# Replacements in a nanobody against a RelE/ParE family toxin

The target is a type II toxin-antitoxin system RelE/ParE family toxin from Verrucomicrobiota.

Target sequence: MIRVLLSERIKKTAGKLPPDVREKASQAIADVGPAFGDPHQHRGLGLRKLARRSYEVRVHLQWRVVFIYDGKTLIAYDVMNHDEVLLWLRGQRK

Starting nanobody, numbered sequentially along the chain: QVQLVESGGGSVQPGGSLRLSCVVSGYTDSILGTGWFRQVPGKGLEWVSGILVLSGATYYADSVKGRFTISQDNAKNTVYLQMNSLKPEDTAMYYCAAGQGYFSSRRGYPYWGKGTQVTVSS

Predicted complex (target, then binder):
Amino acid sequence: MIRVLLSERIKKTAGKLPPDVREKASQAIADVGPAFGDPHQHRGLGLRKLARRSYEVRVHLQWRVVFIYDGKTLIAYDVMNHDEVLLWLRGQRK
Amino acid sequence: QVQLVESGGGSVQPGGSLRLSCVVSGYTDSILGTGWFRQVPGKGLEWVSGILVLSGATYYADSVKGRFTISQDNAKNTVYLQMNSLKPEDTAMYYCAAGQGYFSSRRGYPYWGKGTQVTVSS
């Protein structure tokens, strides 16, 4: 089971989310730890690699939890919509 | 690094109520949820209830549904277990645990308190 951490950013975003999205995001974050590193379980969760050190899980039609992977730990960074994920990826540096 | 301290245990008569508290301190970024477990001497550890940090979603073992309520106050880093309509079979050492979520398995909970005793007897 990989270690999962909550960022300060996602804690703030959670308070602004619709209650059903917040619950689904919270459950998705809890489910990723046991599943990370198993491609079969990734498909079941909708866990997808976005970039070398970035992953997402879709938790609604338009909502995604974005993770940063440092090689050892997953950081649940934020909950974003599709357009926000695209902007975030453009802003990332190596 | 993460410390959990339970309080609020004691002795009550059947039908009584108790409120347990669990104060969580230290590096809490790894805490996705907290839970309560209990152990009767000579028996295994039993999951009682869990709560997720982000959503506040609550989960209960069938044996306590409708009688126990888990809640959290994030400003105080405290989780509560309100226990109503207590029965003699609720007598146990109650442990607060924290970690990867609401799992009924102790495997997801690397951090544990020392426990607080609840005794229900006439």

Every structure and every statement about binding here comes from prediction rather than measurement.

## Round 1: Tyr27 to Asp and Leu54 to Phe

The nanobody's Tyr27, in CDR1, only grazes target Leu5, while its Leu54, in CDR2, rests against target Ala14 and Ser26. With Asp and Phe in their respective places, predicted affinity decreases, and the starting design remains the baseline.

The variant cannot be placed reliably on the target. The ring may be too bulky or the new charge unwelcome, but the two effects cannot be separated.

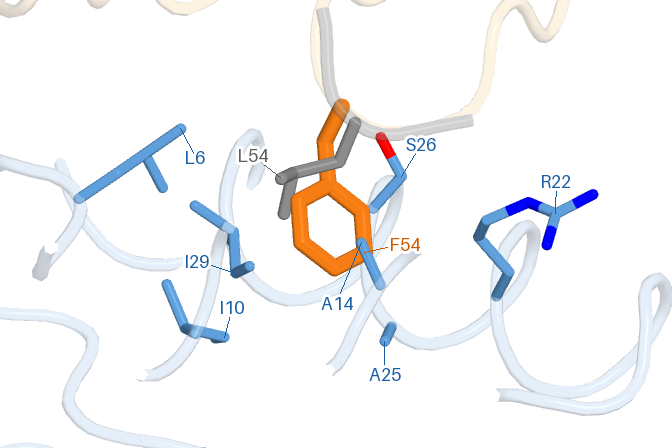
Leu54 to Phe, with the old side chain in gray, the new one in orange and target residues, including Ala14 and Ser26, in blue. In every panel, a dashed line is a polar contact in that particular model; the discussion ignores those that don't recur across predictions.

## Round 2: Leu32 to Asn

Leu32, in CDR1, sits against a hydrophobic patch formed by target Val4, Leu6 and Ile29. The Asn variant is predicted to bind more weakly and is set aside.

Its position on the target is uncertain. Asn is close to Leu in size, but its amide needs hydrogen-bond partners, which these nonpolar side chains cannot offer, so polarity is the likely problem.

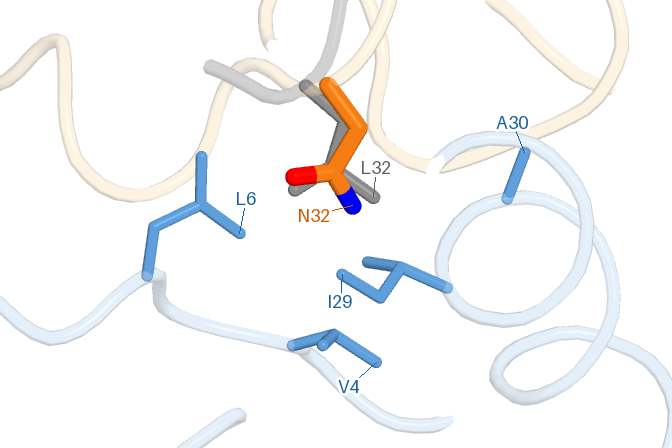
Leu32 to Asn, beside target Val4, Leu6, Ile29 and Ala30.

## Round 3: Gln100 to Leu

In CDR3, Gln100 touches target Met1 and hydrogen-bonds to the backbone of target Ile2. The predicted effect of Leu here is negative, so Gln stays.

No dependable structure emerges. A Leu side chain cannot form hydrogen bonds, and it may leave this stretch of target backbone without a polar partner.

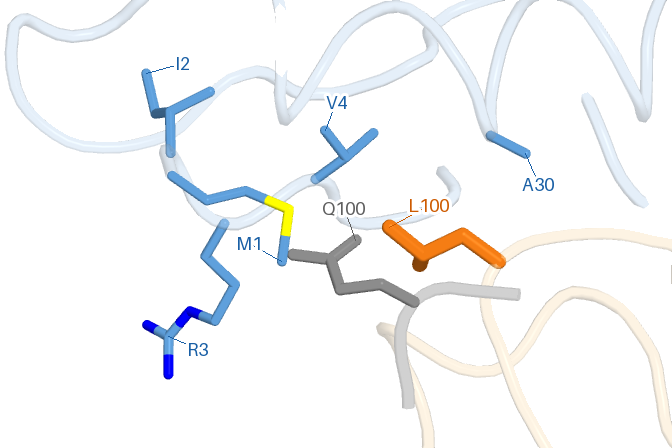
Gln100 to Leu, near target Met1, Ile2, Arg3 and Val4.

## Round 4: Ser55 to Asn

Ser55, in CDR2, lies against Arg22 and Glu23 on a target helix. Predicted binding is weaker with Asn, and the baseline is unchanged.

The new contacts cannot be read with confidence. Both residues are polar, so the extra size of Asn may be what fits poorly this close to the helix.

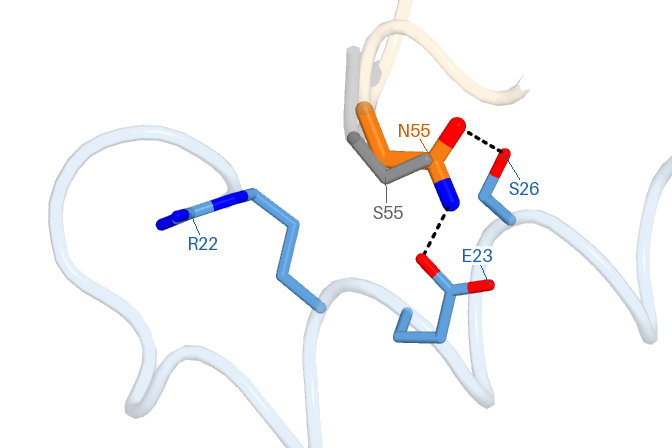
Ser55 to Asn, with target Arg22, Glu23 and Ser26.

## Round 5: Leu52 to Tyr

Leu52, also in CDR2, meets the same target helix at Ser26 and Gln27. When it becomes Tyr, predicted affinity decreases, and Leu is retained.

The modelled complex is too uncertain to interpret. One possibility is that a long, rigid aromatic side chain cannot settle into the space Leu occupies.

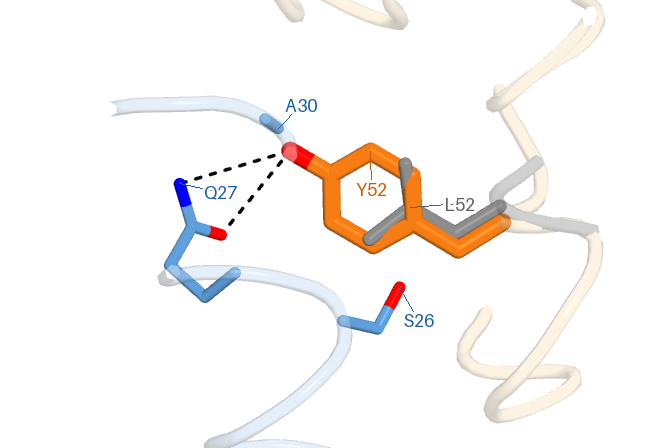
Leu52 to Tyr, beside target Ser26, Gln27 and Ala30.

## Round 6: Pro110 to Asp

Pro110, in CDR3, has no consistent contact with the target. With Asp there, the nanobody is predicted to bind more tightly and becomes the new baseline.

Asp110 forms a salt bridge with target Arg3. Elsewhere, binder Leu54 reaches target Ile10, and binder Ser55 trades its packing against target Glu23 for a hydrogen bond to Ser26. Binder Leu32 loses touch with target Val4, and binder Gln100 loses its bond to target Ile2. The gain may come from engaging Arg3, from lifting proline's constraint on the loop, or from both.

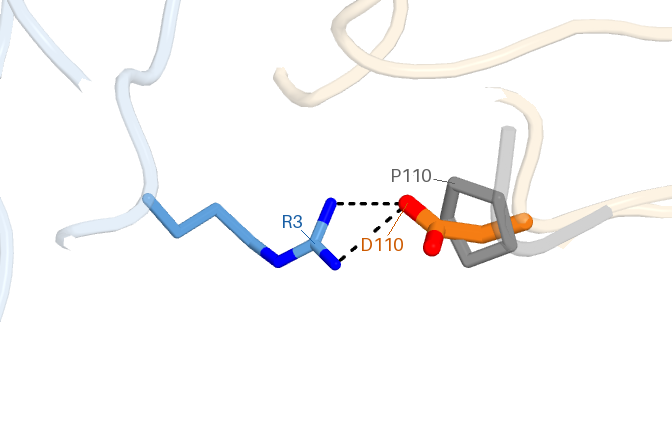
Pro110 to Asp, with target Arg3.

## Round 7: Ala57 to Gly

Ala57, in CDR2, leans on target Glu23, and Gly removes its methyl group. The predicted effect is positive, and Gly57 joins Asp110 in the baseline.

Gly itself hardly reaches target Glu23, but binder Ser55 and Tyr59 both gain hydrogen bonds to that residue. The bond from Ser55 to target Ser26 gives way to one made through backbone. The benefit is plausibly indirect, with the loop settling differently against the helix.

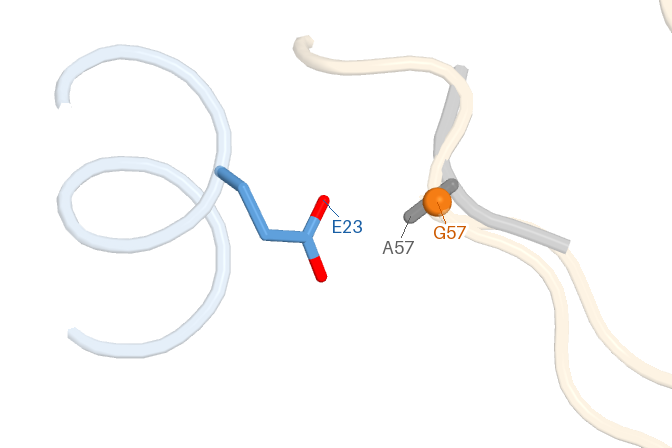
Ala57 to Gly, next to target Glu23.

## Round 8: Ser30 to Pro

Ser30, in CDR1, brushes target Arg3, Val4 and Leu5. Predicted binding is much weaker with Pro, and the replacement is dropped.

There is no trustworthy pose to inspect. The neighboring binder residue, Asp29, pairs backbone to backbone with Leu6 on a target strand. Proline restricts backbone angles and lacks an amide hydrogen, so it may disrupt that pairing.

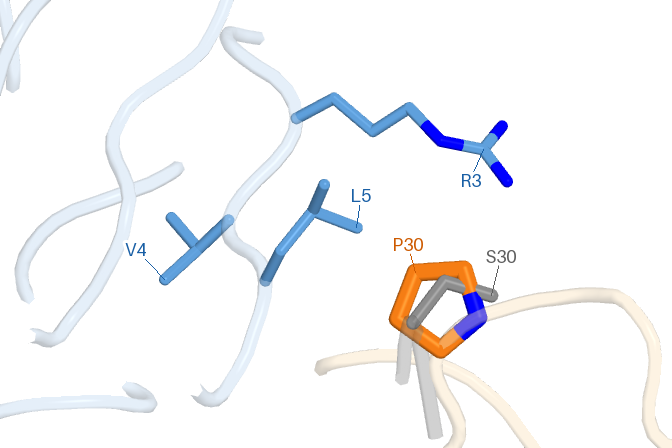
Ser30 to Pro, alongside target Arg3, Val4 and Leu5.

## Round 9: Leu52 to Ile

The binder's Leu52, still resting on target Ser26 and Gln27, is exchanged for its isomer Ile. Predicted affinity decreases sharply, so the baseline keeps Leu.

Ile52 makes only glancing contact with target Glu23 and Ser26. Target Gln27 also loses its hydrogen bond to binder Tyr59 and gains one to binder Tyr102. Ile branches closer to the backbone than Leu does, and together with the Tyr result this suggests that the site depends on shape as well as hydrophobicity.

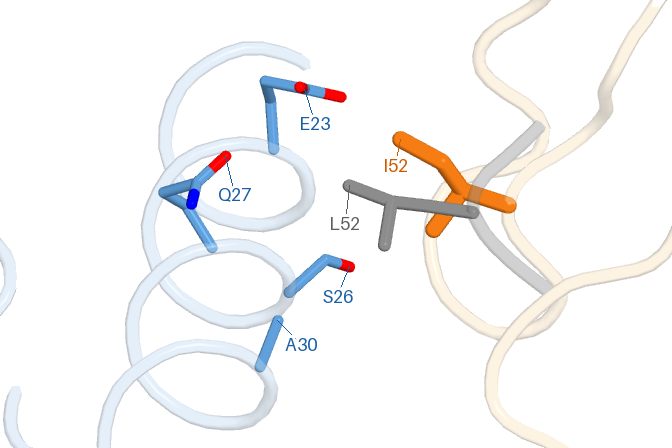
Leu52 to Ile, with target Glu23, Ser26, Gln27 and Ala30.

## Round 10: Asp29 to Ser

Besides its backbone bond to target Leu6, Asp29 in CDR1 forms a salt bridge with target Lys11 and sits near the negatively charged target Glu8. Ser leaves predicted binding about the same, and Asp remains in the baseline.

Ser29 keeps the backbone bond and sheds both charge interactions. The lost attraction and the relieved repulsion may roughly cancel, or both may be small.

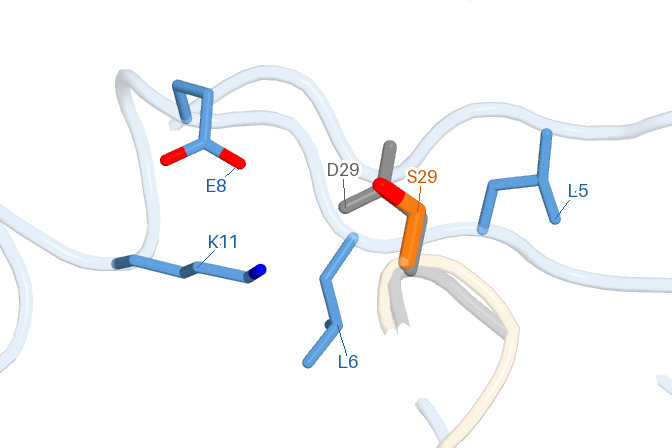
Asp29 to Ser, near target Leu6, Glu8 and Lys11.

## Round 11: Leu54 to Gln

In the current baseline, binder Leu54 nestles against target Ile10, Lys11 and Ala14. The Gln variant is predicted to bind far more weakly and is not carried forward.

Its placement is unreliable. Ile, Ala and the hydrocarbon stem of Lys make a largely nonpolar surface, where burying an amide is probably costly.

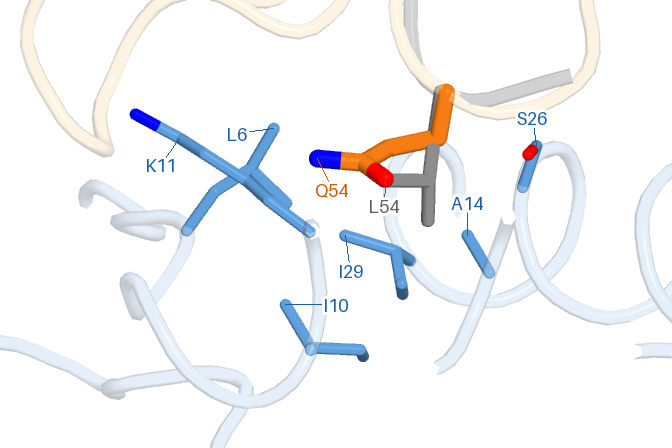
Leu54 to Gln, laid onto the earlier design's pose, among target residues including Ile10, Lys11 and Ala14.

## Round 12: Gly57 to Leu and Phe103 to Gly

Gly57, in CDR2, skims target Glu23, and Phe103, in CDR3, has no lasting target contact. With both replacements, predicted binding is stronger, and the pair enters the baseline.

Leu57 lies against target Glu23, while Gly103 finds no regular partner. Binder Tyr102 gains hydrogen bonds to target Gln27 and Asp31. Binder Ser55 and Tyr59 give up their bonds to Glu23, and Ser55 returns to its earlier kind of bond with target Ser26. Direct packing by Leu may outweigh the arrangement that Gly57 allows, or Gly103 may free Tyr102 to reach the helix. Neither replacement is tested alone, so the credit belongs to the pair.

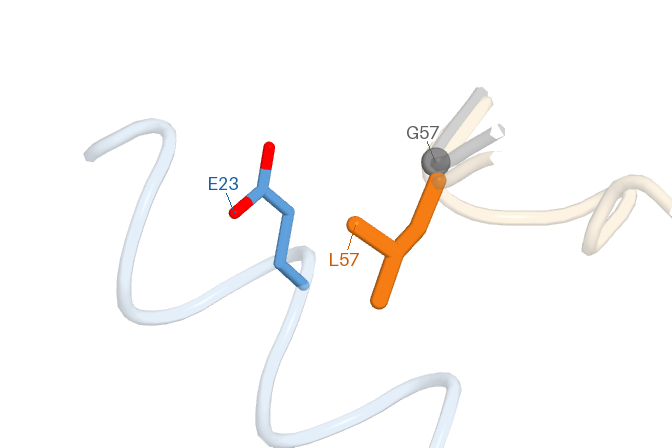
Gly57 to Leu, with target Glu23.

## Round 13: Tyr27 to Leu and Gln100 to Val

Binder Tyr27 now makes no persistent contact, whereas binder Gln100 touches target Met1, Arg3 and Val4 and hydrogen-bonds to the Val4 backbone. The predicted effect of the two replacements is strongly negative, and neither is kept.

The prediction yields no convincing arrangement of the chains. Val, like Leu in round 3, cannot supply the side-chain hydrogen bond of Gln100, which is a plausible cause, although the replacement at position 27 may also contribute.

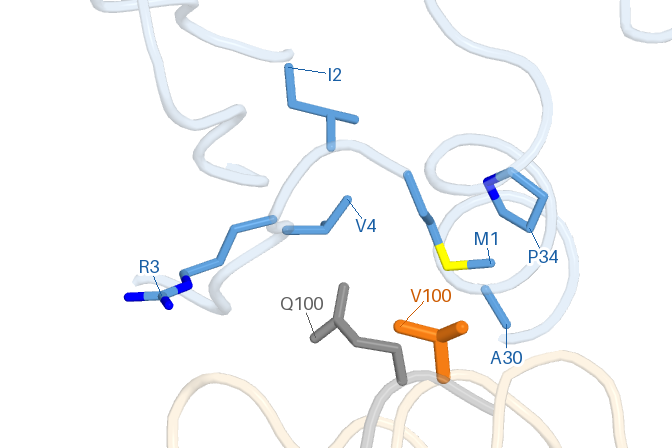
Gln100 to Val, near target Met1, Arg3 and Val4.

## Round 14: Leu54 to Ile

At this stage binder Leu54 contacts target Lys11, Ala14 and Ser26. With Ile, the design is predicted to bind more weakly, and the baseline stands.

Ile54 keeps those partners and adds target Leu6, so the contacts do not explain the loss. Its branching may simply suit the loop less well.

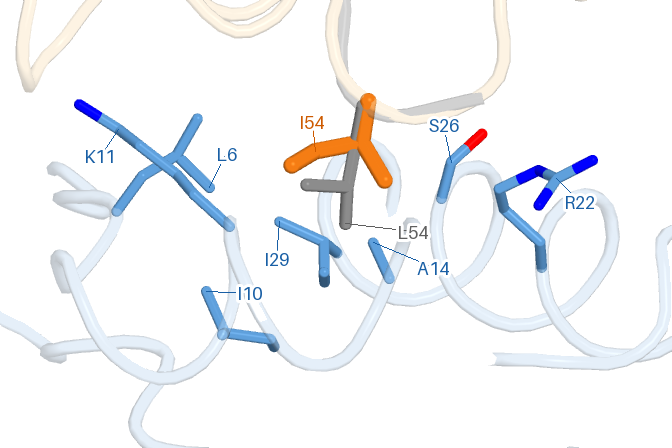
Leu54 to Ile, among target Leu6, Lys11, Ala14 and Ser26.

## Round 15: Gly108 to Leu

Gly108, in CDR3, has no stable partner on the target. Predicted affinity increases when it becomes Leu, and this variant takes over as the baseline.

Leu108 reaches target Met1 and Pro34. Both have nonpolar side chains, so the likely gain is a small hydrophobic patch added to the existing interface.

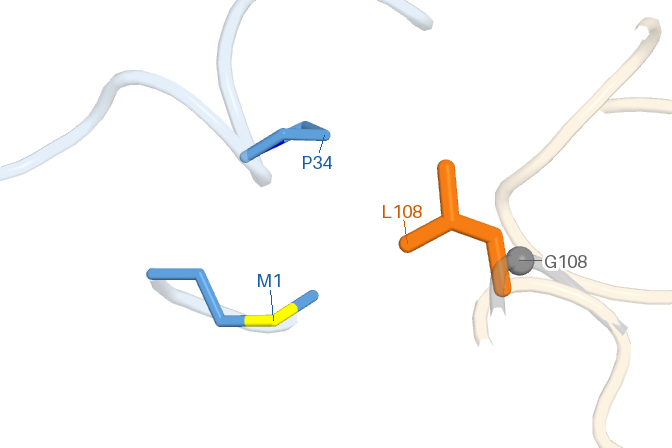
Gly108 to Leu, with target Met1 and Pro34.

## Round 16: Ser30 to Asn

Binder Ser30 still makes only light contact with target Arg3, Val4 and Leu5. With Asn, predicted affinity is essentially unchanged, and Ser is retained.

Asn30 just grazes target Val4 and Leu5. Set beside the Pro result, this suggests that backbone geometry matters more here than the choice of small polar side chain.

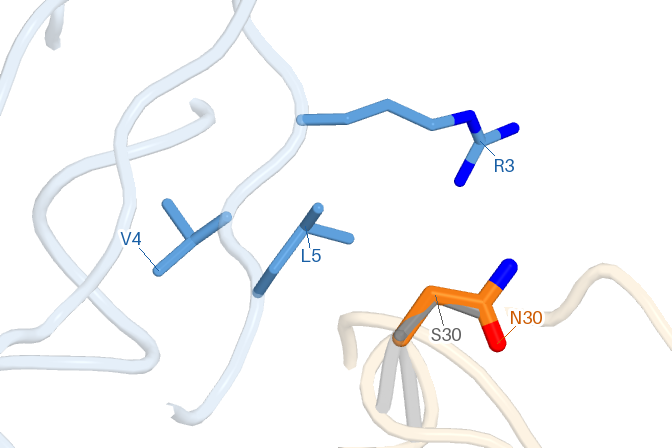
Ser30 to Asn, alongside target Arg3, Val4 and Leu5.

## Round 17: Asp110 to His

Asp110, in CDR3, holds the salt bridge to target Arg3. The predicted effect of His is roughly neutral, so the baseline keeps Asp.

His110 rests against Arg3 without a salt bridge. A negative charge therefore seems dispensable: packing may substitute for it, or much of the gain in round 6 may come from removing proline.

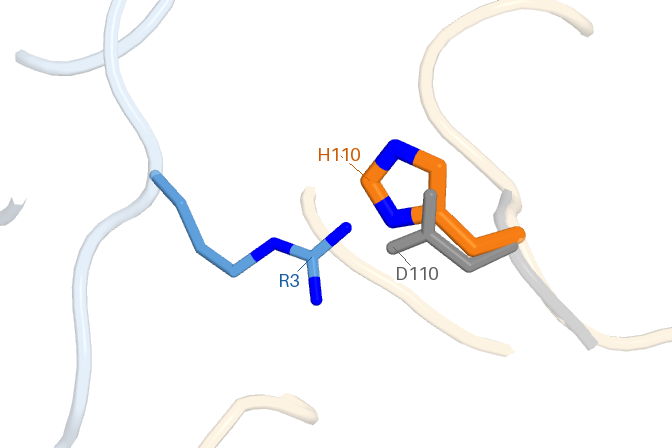
Asp110 to His, with target Arg3.

## The resulting design

The best design overall is the baseline from round 15, which is predicted to bind far more tightly than the starting nanobody. Relative to the start, it carries Ala57 to Leu (by way of Gly), Phe103 to Gly, Gly108 to Leu and Pro110 to Asp, and its interface is modelled with confidence.

Final sequence: QVQLVESGGGSVQPGGSLRLSCVVSGYTDSILGTGWFRQVPGKGLEWVSGILVLSGLTYYADSVKGRFTISQDNAKNTVYLQMNSLKPEDTAMYYCAAGQGYGSSRRLYDYWGKGTQVTVSS

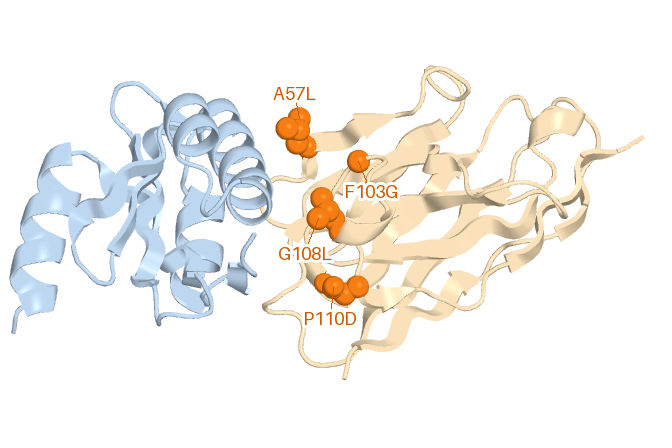
The whole final complex, with the target in pale blue, the binder in pale orange and the side chains that differ from the start as orange spheres.

## What this target wants from a binder

The predictions favor keeping a core of binder leucines: Leu32 against target Val4, Leu6, Ile29 and Ala30; Leu52 against target Ser26 and Gln27; and Leu54 against target Ile10, Lys11, Ala14 and Ser26. They also favor polar partners for the target strand, supplied by the binder's backbone at position 29 and by Gln100. Along the target helix, the binder's small Ser55 hydrogen-bonds to target Ser26, and its Tyr102, never itself replaced, bonds to target Gln27 and Asp31.

The predicted gains lie around this core. They come with a hydrophobic Leu108 facing target Met1 and Pro34, Asp or His at position 110 beside target Arg3, and Leu57 combined with Gly103. The binder also tolerates Ser at position 29 and Asn at position 30.

On the binder, the predictions argue against polar amides at positions 32 and 54, Asn at 55, Pro at 30, Tyr at 52 and nonpolar replacements for Gln100. Even Ile for Leu weakens predicted binding at 52 and 54, so these positions appear to need the shape of leucine as well as its chemistry.